The target was a protein from an unclassified Bosea, annotated as containing an alkaline proteinase inhibitor/outer membrane lipoprotein Omp19 domain. Its site was an acidic surface formed by several loops and a short stretch of strand, and the binder was a helical miniprotein of 92 residues.

Target sequence: MLRYALLISLSSLGLIHTAAAQQPAYAGRWASEAGWCRNKLGTTDEIPMRFTARGVEGFEFACTFDKVGGGNGRWDIAATCRGEGMTEKRRINLSRDGDVLVWSERGKPSRRLSRCG

Starting binder sequence: MKEVMAKYREKFEEARAKYKPKLKKEWYPIRKLIIAILKAALKGDEAEQQKLIEKIYAIVKEHLGEEAAEEVKATLEEFKEEALAEWRKAQQ

In silico complex, binder last:
Amino acid sequence: MLRYALLISLSSLGLIHTAAAQQPAYAGRWASEAGWCRNKLGTTDEIPMRFTARGVEGFEFACTFDKVGGGNGRWDIAATCRGEGMTEKRRINLSRDGDVLVWSERGKPSRRLSRCG
Amino acid sequence: MKEVMAKYREKFEEARAKYKPKLKKEWYPIRKLIIAILKAALKGDEAEQQKLIEKIYAIVKEHLGEEAAEEVKATLEEFKEEALAEWRKAQQ
């Protein structure tokens, strides 16, 4: 009885460590279409974006997140992005609803991204 | 230079939507050439831009014919001229 709870609790040491390493809800691989999720780098420009707590990488671009505000499925991000030979500051809004992440920037159309499994 | 890039991002996206489905496997090499053109524009390198534009023209002409190739080339050359103008202003 308590032996089984202790085994679960010892597994929760990993959970405690996992929780301390937990990524924000926008982290992971996201693609403009679900069919892109298995595409290889270097053969097509239809590849996933990879988000971490501190940035995002995609086809021929990368951003560092200088400041991340918000939470609860909505983030307001000040980012420095490099791509196509340029470096620029961007303000990015992310909104997650289930397996959809919406990327928007003021004055630009929104982009809907599907989660890659 | 950012304004020129922003203006032509929309034009390039329109051309992409029109021609990418028709170019199939040839789209990826063309995408790489377009990125190289953007990098050359930031250096003010007209000769490199023109060389890359002609490579895109040849690929599009071979696969979609001269009318499509001339339309694509015209857009890229228009970008080249505006980007060069902005680069020259930045050198003053």
């Amino acid at each position: 009885m308590l032996r089984y709870a202790l085994l679960i609790s010892l597994s929760s040491l990993g959970l405690i460590h996992t929780a301390a390493a937990q990524q924000p809800a926008y982290a992971g691989r996201w693609a403009s279409e679900a069919g892109w999720c298995r595409n290889k780098l270097g053969t097509t420009d239809e590849i996933p974006m990879r988000f971490t707590a501190r940035g995002v990488e995609g086809f021929e671009f990368a951003c560092t997140f200088d400041k991340v505000g918000g939470g609860n499925g909505r983030w307001d991000i000040a980012a420095t992005c490099r791509g196509e030979g340029m470096t620029e500051k961007r303000r990015i809004n992310l909104s997650r609803d289930g397996d959809v992440l919406v990327w928007s920037e003021r004055g630009k159309p929104s982009r809907r991204l599907s989660r890659c499994g | 230079m950012k304004e020129v890039m922003a203006k032509y991002r929309e034009k390039f996206e329109e051309a992409r939507a029109k021609y990418k489905p028709k170019l199939k496997k040839e789209w990826y090499p063309i995408r790489k050439l377009i990125i190289a053109i953007l990098k050359a524009a930031l250096k003010g390198d007209e000769a490199e831009q023109q060389k890359l534009i002609e490579k895109i023209y040849a690929i599009v002409k071979e696969h979609l014919g001269e009318e499509a190739a001339e339309e694509v080339k015209a857009t890229l050359e228009e970008f080249k001229e505006e980007a060069l103008a902005e680069w020259r202003k930045a050198q003053q």

On the target, the site comprised loop residues G42, T43, T44, D45, E46, F59, E60, E84, G85 and K108, and strand residues M86, T87 and E88. The binder faced it with helices 1 and 2, and all mutations were made in the binder. Every structure, and every gain, loss or lack of change described here, was computed rather than measured.

W27→H + Y28→Q was likely to be strongly detrimental to binding, relative to the starting design. In helix 2, W27 had donated a hydrogen bond to target D45, while Y28 had lain against target G42, T43, T44, D45 and F59. The mutant could not be placed reliably on the target. Both replacements were smaller and more polar, but their effects could not be separated.

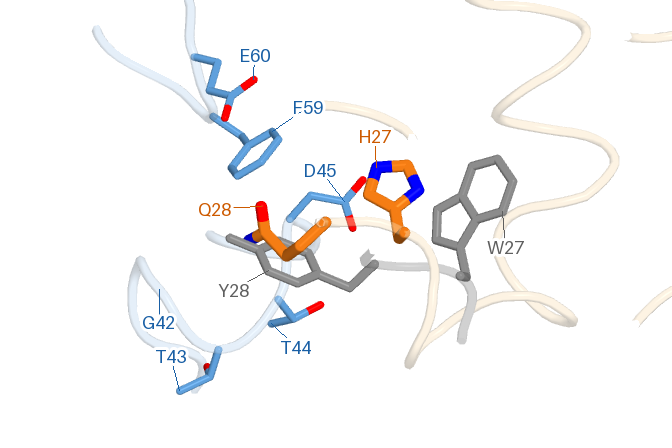
W27→H and Y28→Q near target G42–D45, F59 and E60, with old side chains in gray, new ones in orange and target residues in blue. Each close-up shows one of several predicted models, with close polar atoms joined by dashes; some don't hold up in repeat predictions, and the text doesn't count them.

In silico, the affinity of the K2→E + Y28→D + R31→M + K32→R mutant declined sharply relative to the running best, still the starting design. No dependable bound structure emerged. Binder R31 had formed salt bridges with target D45 and E84, and K32 with target E60, whereas K2 only grazed the site. Removing the R31 charge and the Y28 ring while adding carboxylates was plausibly a poor match for an acidic surface.

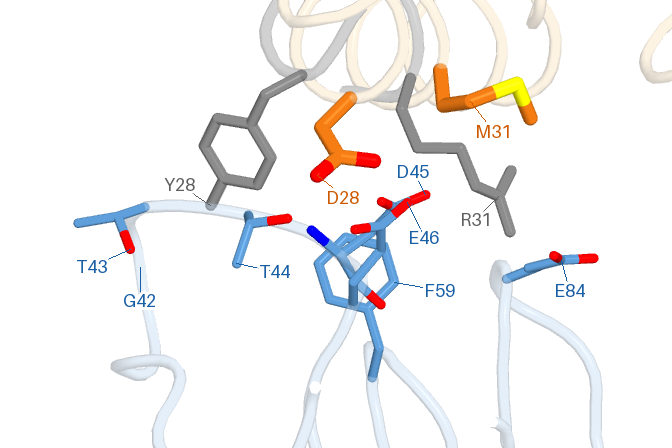
Y28→D and R31→M, laid onto the earlier design's pose, near target G42–E46, F59 and E84.

Predicted binding with K2→L + K20→N + Y28→N + L38→K worsened greatly, and the position of the binder became uncertain. Besides losing the Y28 ring, this mutant lost the helix 1 lysine that had paired with target D45 and E46. Asparagine is short and neutral, so it probably could not fill either role, although no single mutation could be blamed.

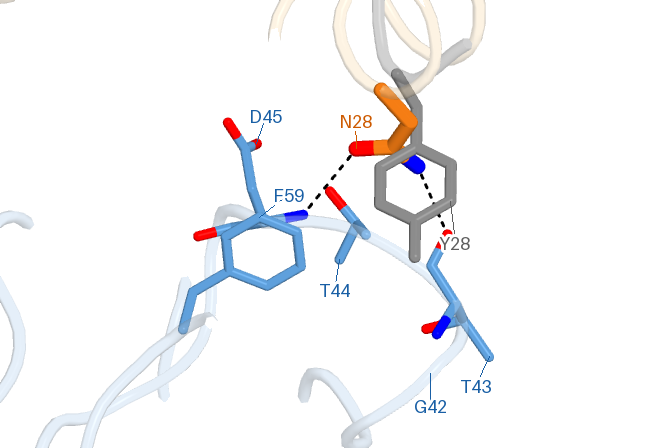
Y28→N beside target G42–D45 and F59.

Introduced into the running best, K2→Q + K20→Y + L38→A + L42→Y produced a large predicted loss in binding. Here Y28 was retained, yet the complex was again poorly defined. The K20 charge was gone, alanine shortened the side chain resting on target E84, and a bulkier ring replaced the leucine against target G85 and M86. Any of these might have contributed.

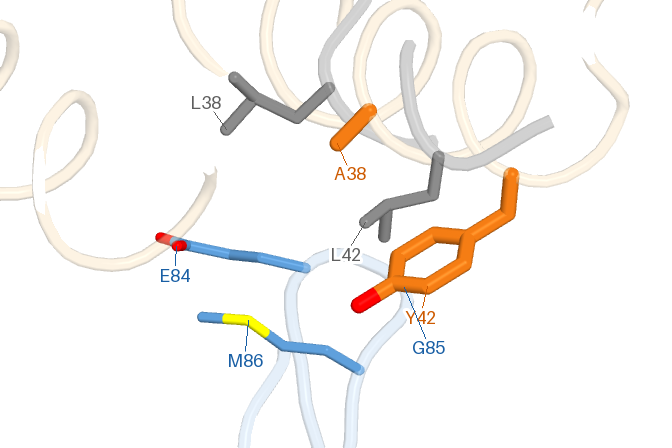
L38→A and L42→Y near target E84, G85 and M86.

With K2→R + K20→E + K32→P + L42→N, the modelled hold of the binder on the target loosened markedly, leaving no trustworthy binding mode. Glutamate at position 20 would be expected to repel target D45 and E46, which the lysine had attracted. Proline at position 32 removed the charge that paired with target E60 and may also have distorted helix 2.

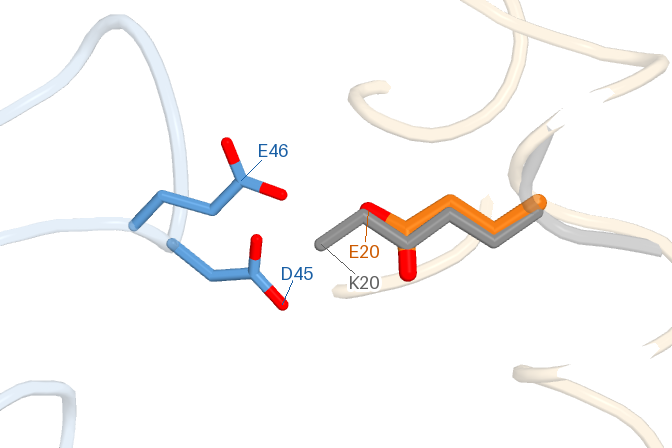
K20→E, laid onto the earlier design's pose, beside target D45 and E46.

Due to L38→K, the predicted interaction was reinforced. The helix 2 leucine had rested against target E84 without complementing its charge. Lysine kept that contact, presumably through its aliphatic stem, and added a salt bridge to the same residue. The earlier decline of a mutant containing L38→K therefore probably arose from the accompanying mutations. L38→K was carried forward in the new running best.

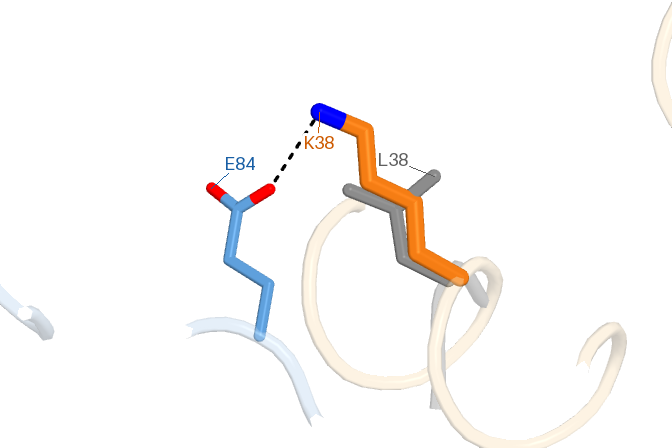
L38→K beside target E84.

K39→H was likely, relative to the running best, to be detrimental to binding. Both the lysine and the histidine at this helix 2 position touched target E84, so the contacts did not explain the decline. A largely neutral histidine may have offered less attraction to the acidic surroundings in this design.

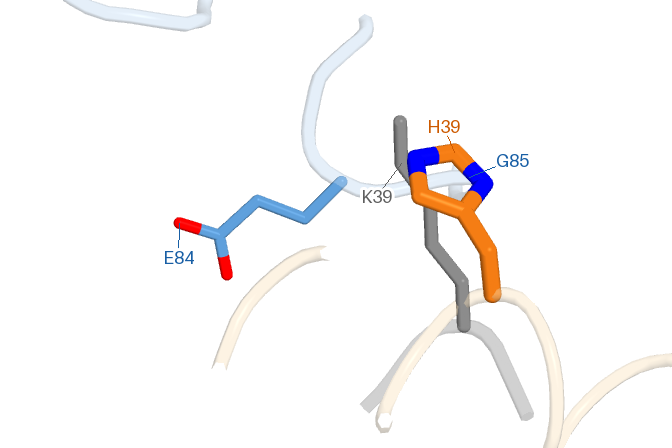
K39→H near target E84 and G85.

In silico, the affinity of the L42→N mutant fell below that of the running best. The leucine, farther along helix 2, had lain against target G85 and M86. Asparagine exchanged this packing for a hydrogen bond to the G85 backbone, and binder K39 lost its contact with target E84. In this background, the new bond apparently did not repay the lost packing.

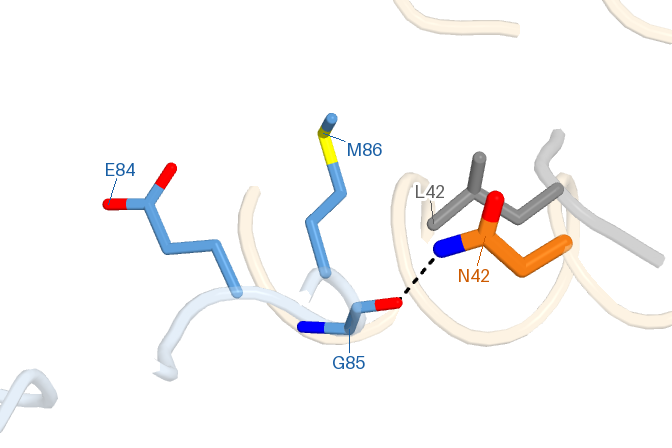
L42→N near target E84, G85 and M86.

Predicted binding with Q49→M held at about the same level. Neither glutamine nor methionine at this helix 3 position made a persistent contact with the target, consistent with the neutral result. The mutation was not retained.

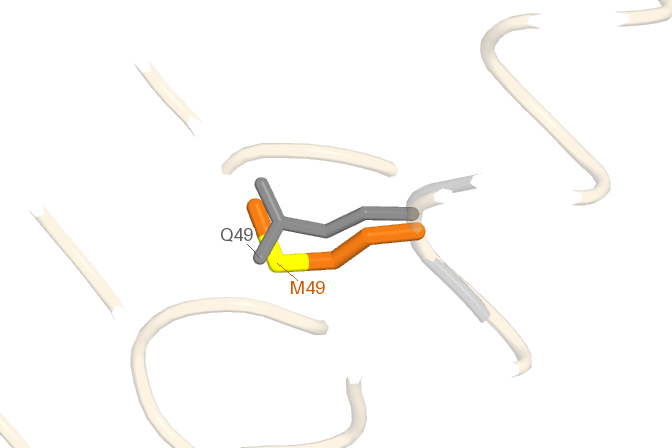
Q49→M, with no target residue close enough to be drawn.

Introduced into the running best, K20→I produced a large loss in computed binding. The lysine had formed salt bridges with target D45 and E46 and had also leaned on E46, whereas the shorter, uncharged isoleucine made no lasting contact. This single mutation showed the importance of K20 and suggested that its loss had contributed to the declines of the mutants bearing asparagine, tyrosine or glutamate there.

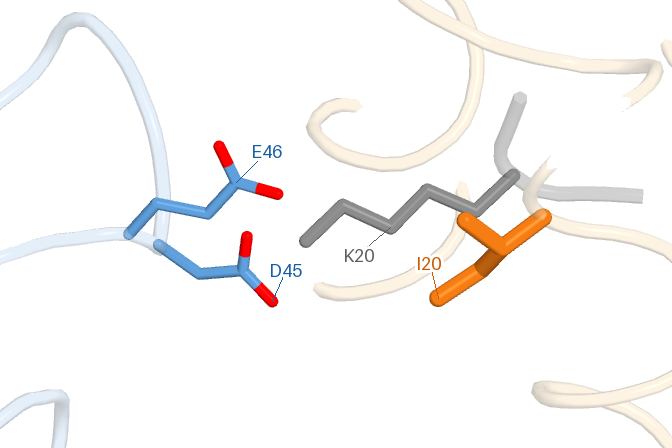
K20→I near target D45 and E46.

With Y28→Q, the predicted hold on the target loosened greatly. Even with binder W27 intact, no reliable bound arrangement was obtained. The tyrosine had spanned the target's G42–D45 loop and F59, and a flexible polar amide probably could not replace the broad, flat surface of its ring.

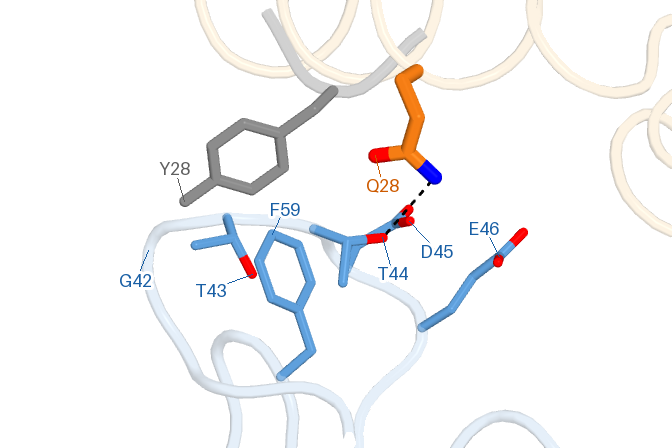
Y28→Q beside target G42–E46 and F59.

Due to I35→R, the modelled interaction was severely undermined, and the binder had no well-defined placement. The isoleucine, midway along helix 2, had nestled against target F59, E60 and E84. Although those glutamates might have favored a positive charge, the result suggested a close-fitting space unsuited to a long, charged side chain.

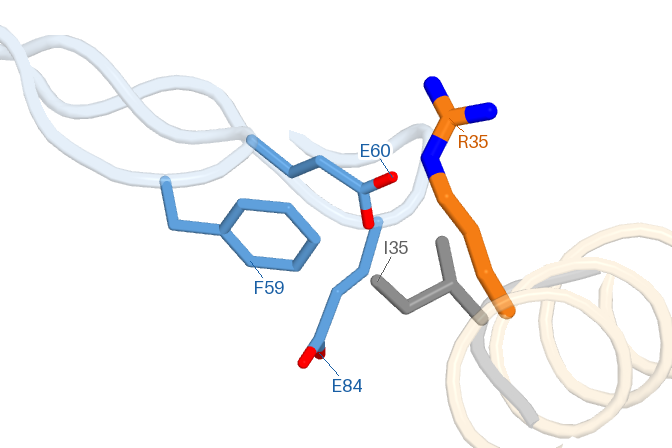
I35→R among target F59, E60 and E84.

K38→R was likely to weaken binding relative to the running best. Arginine preserved both the packing and the salt bridge with target E84, and binder K32 regained a salt bridge with target E60 that the running best lacked. These contacts did not account for the decline, but the two basic residues were evidently not interchangeable in the model.

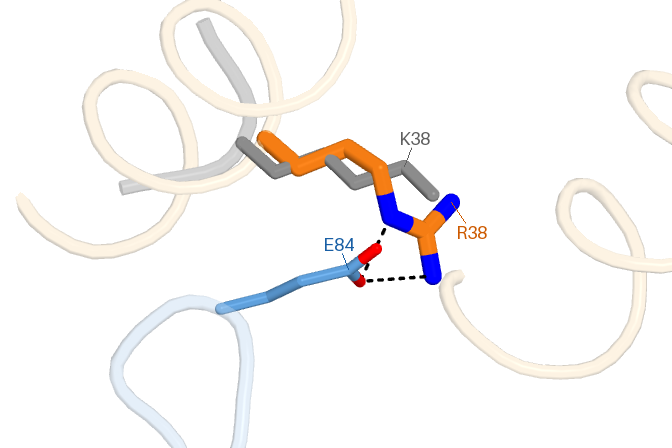
K38→R beside target E84.

In silico, the affinity of the Y8→R + Y28→K + I35→R + I37→L mutant dropped far below that of the running best, and its docking was unresolved. Binder Y8 and I37 had made no sustained target contact. The likelier causes were I35→R, already damaging alone, and the removal of the Y28 ring. Added positive charge did not appear to compensate for lost packing.

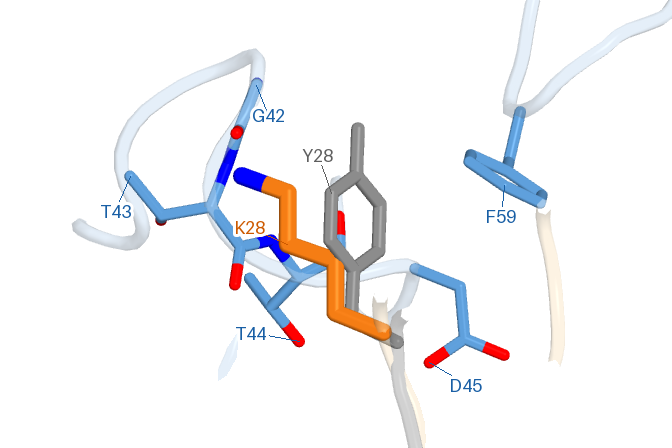
Y28→K, laid onto the earlier design's pose, near target G42–D45 and F59.

Predicted binding with Y28→H worsened substantially. Histidine still lay against target G42, T43, T44 and F59, but no longer against D45. An aromatic ring thus preserved much of the arrangement, yet the smaller, more polar imidazole apparently covered the surface less well than tyrosine.

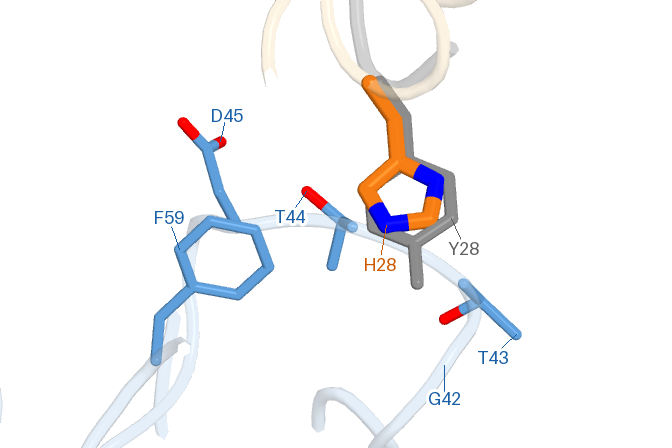
Y28→H against target G42–D45 and F59.

Introduced into the running best, I35→L produced a large predicted loss in binding. Leucine touched target F59, E60 and E84 just as isoleucine had, although binder K39 lost its contact with E84. So small a change in contacts hardly explained the size of the effect. Together with I35→R, it suggested that the β-branched shape of isoleucine mattered as well as its hydrophobicity.

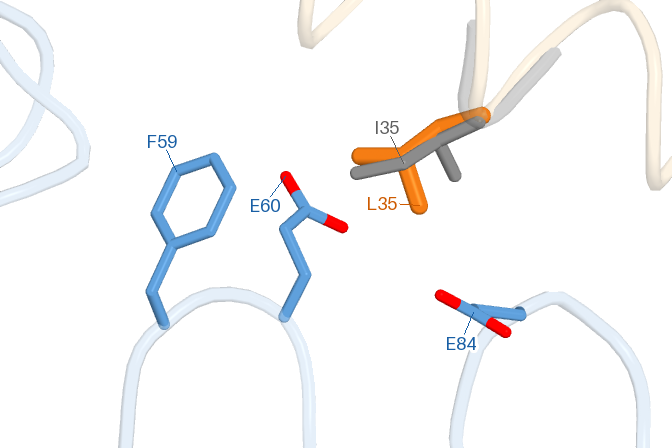
I35→L among target F59, E60 and E84.

With K2→Y + M5→H, the predicted hold on the target tightened. Near the start of helix 1, K2 and M5 had both touched target M86. Histidine kept that contact, while tyrosine lay across M86 and E88 and formed a hydrogen bond to the backbone of target T87. This wider engagement of the strand was a plausible source of the gain, although neither mutation was tested alone. Both were carried forward in the running best.

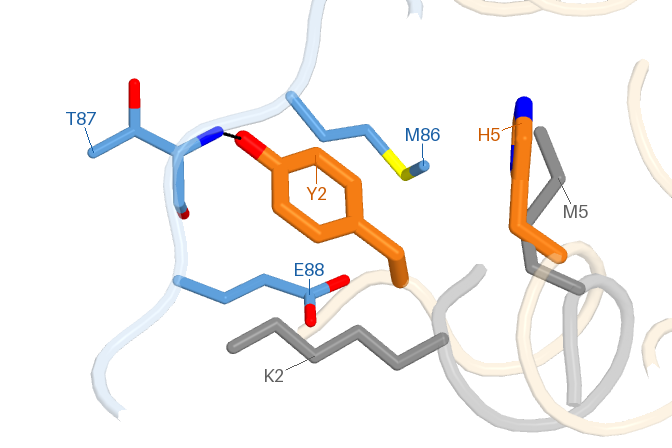
K2→Y and M5→H beside target M86, T87 and E88.

Due to E26→Q + K39→H + L42→N + T75→L, the computed interaction was reinforced, and all four mutations were kept. Binder N42 again traded packing for a hydrogen bond to the target G85 backbone, H39 only brushed target E84 and G85, and Y2 gained a hydrogen bond to target E88. Positions 26 (helix 2) and 75 (helix 4) had no stable target contact before or after, though E26→Q removed a negative charge that might have opposed the acidic site. K39→H and L42→N had each been unfavorable alone in an earlier background, so their effects may have depended on context. The gain could not be assigned to any one mutation.

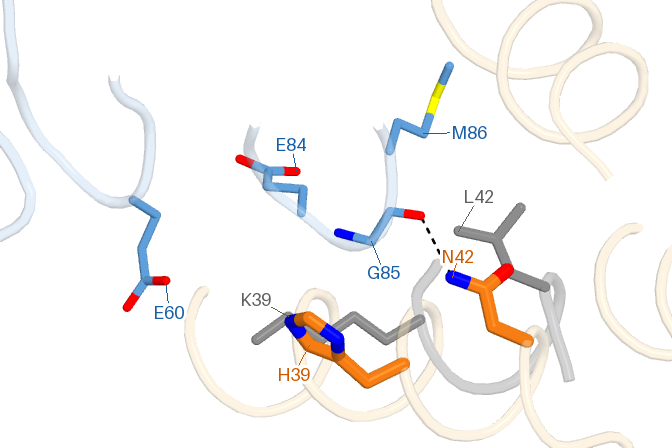
K39→H and L42→N near target E60, E84, G85 and M86.

This mutant was the best design overall, with a confidently modelled interface and predicted binding far better than that of the starting design. It carried K2→Y + M5→H + E26→Q + L38→K + K39→H + L42→N + T75→L.

Final binder sequence: MYEVHAKYREKFEEARAKYKPKLKKQWYPIRKLIIAIKHAANKGDEAEQQKLIEKIYAIVKEHLGEEAAEEVKALLEEFKEEALAEWRKAQQ

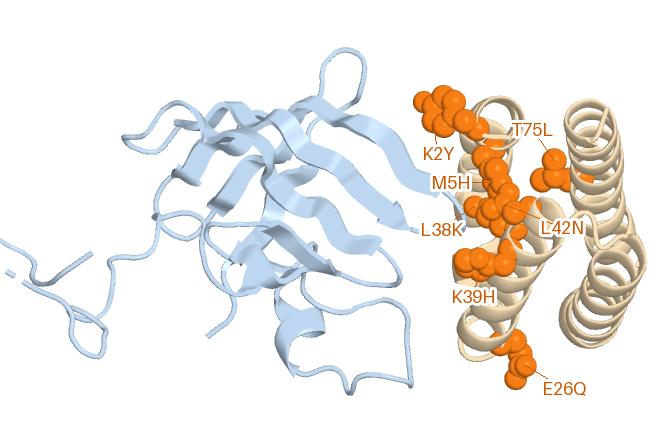
The whole final complex, with the target in pale blue, the binder in pale orange and side chains that differ from the start as orange spheres.

Taken together, the predictions favored closely fitted side chains around target F59, flanked by positive charges that met specific carboxylates. Binder position 28 called for tyrosine, which covered the target's G42–D45 loop and F59 and, in the final design, hydrogen-bonded to the G42 backbone. Position 35 called for isoleucine against target F59, E60 and E84. Lysine was preferred at position 20, facing target D45 and E46, and at position 38, facing target E84. Binder W27 and R31 also engaged target D45, with R31 bridging to E84, but neither was mutated alone.

At the target's M86–E88 strand, the predictions favored binder Y2 and H5 as a pair, while binder H39 and N42, near target G85, were supported only in combination with other mutations. They argued against smaller or charged replacements for Y28, removal of the K20 charge, and arginine at position 35. Even the conservative exchanges I35→L and K38→R lowered predicted binding, indicating that this target required the right side-chain shape as well as complementary charge.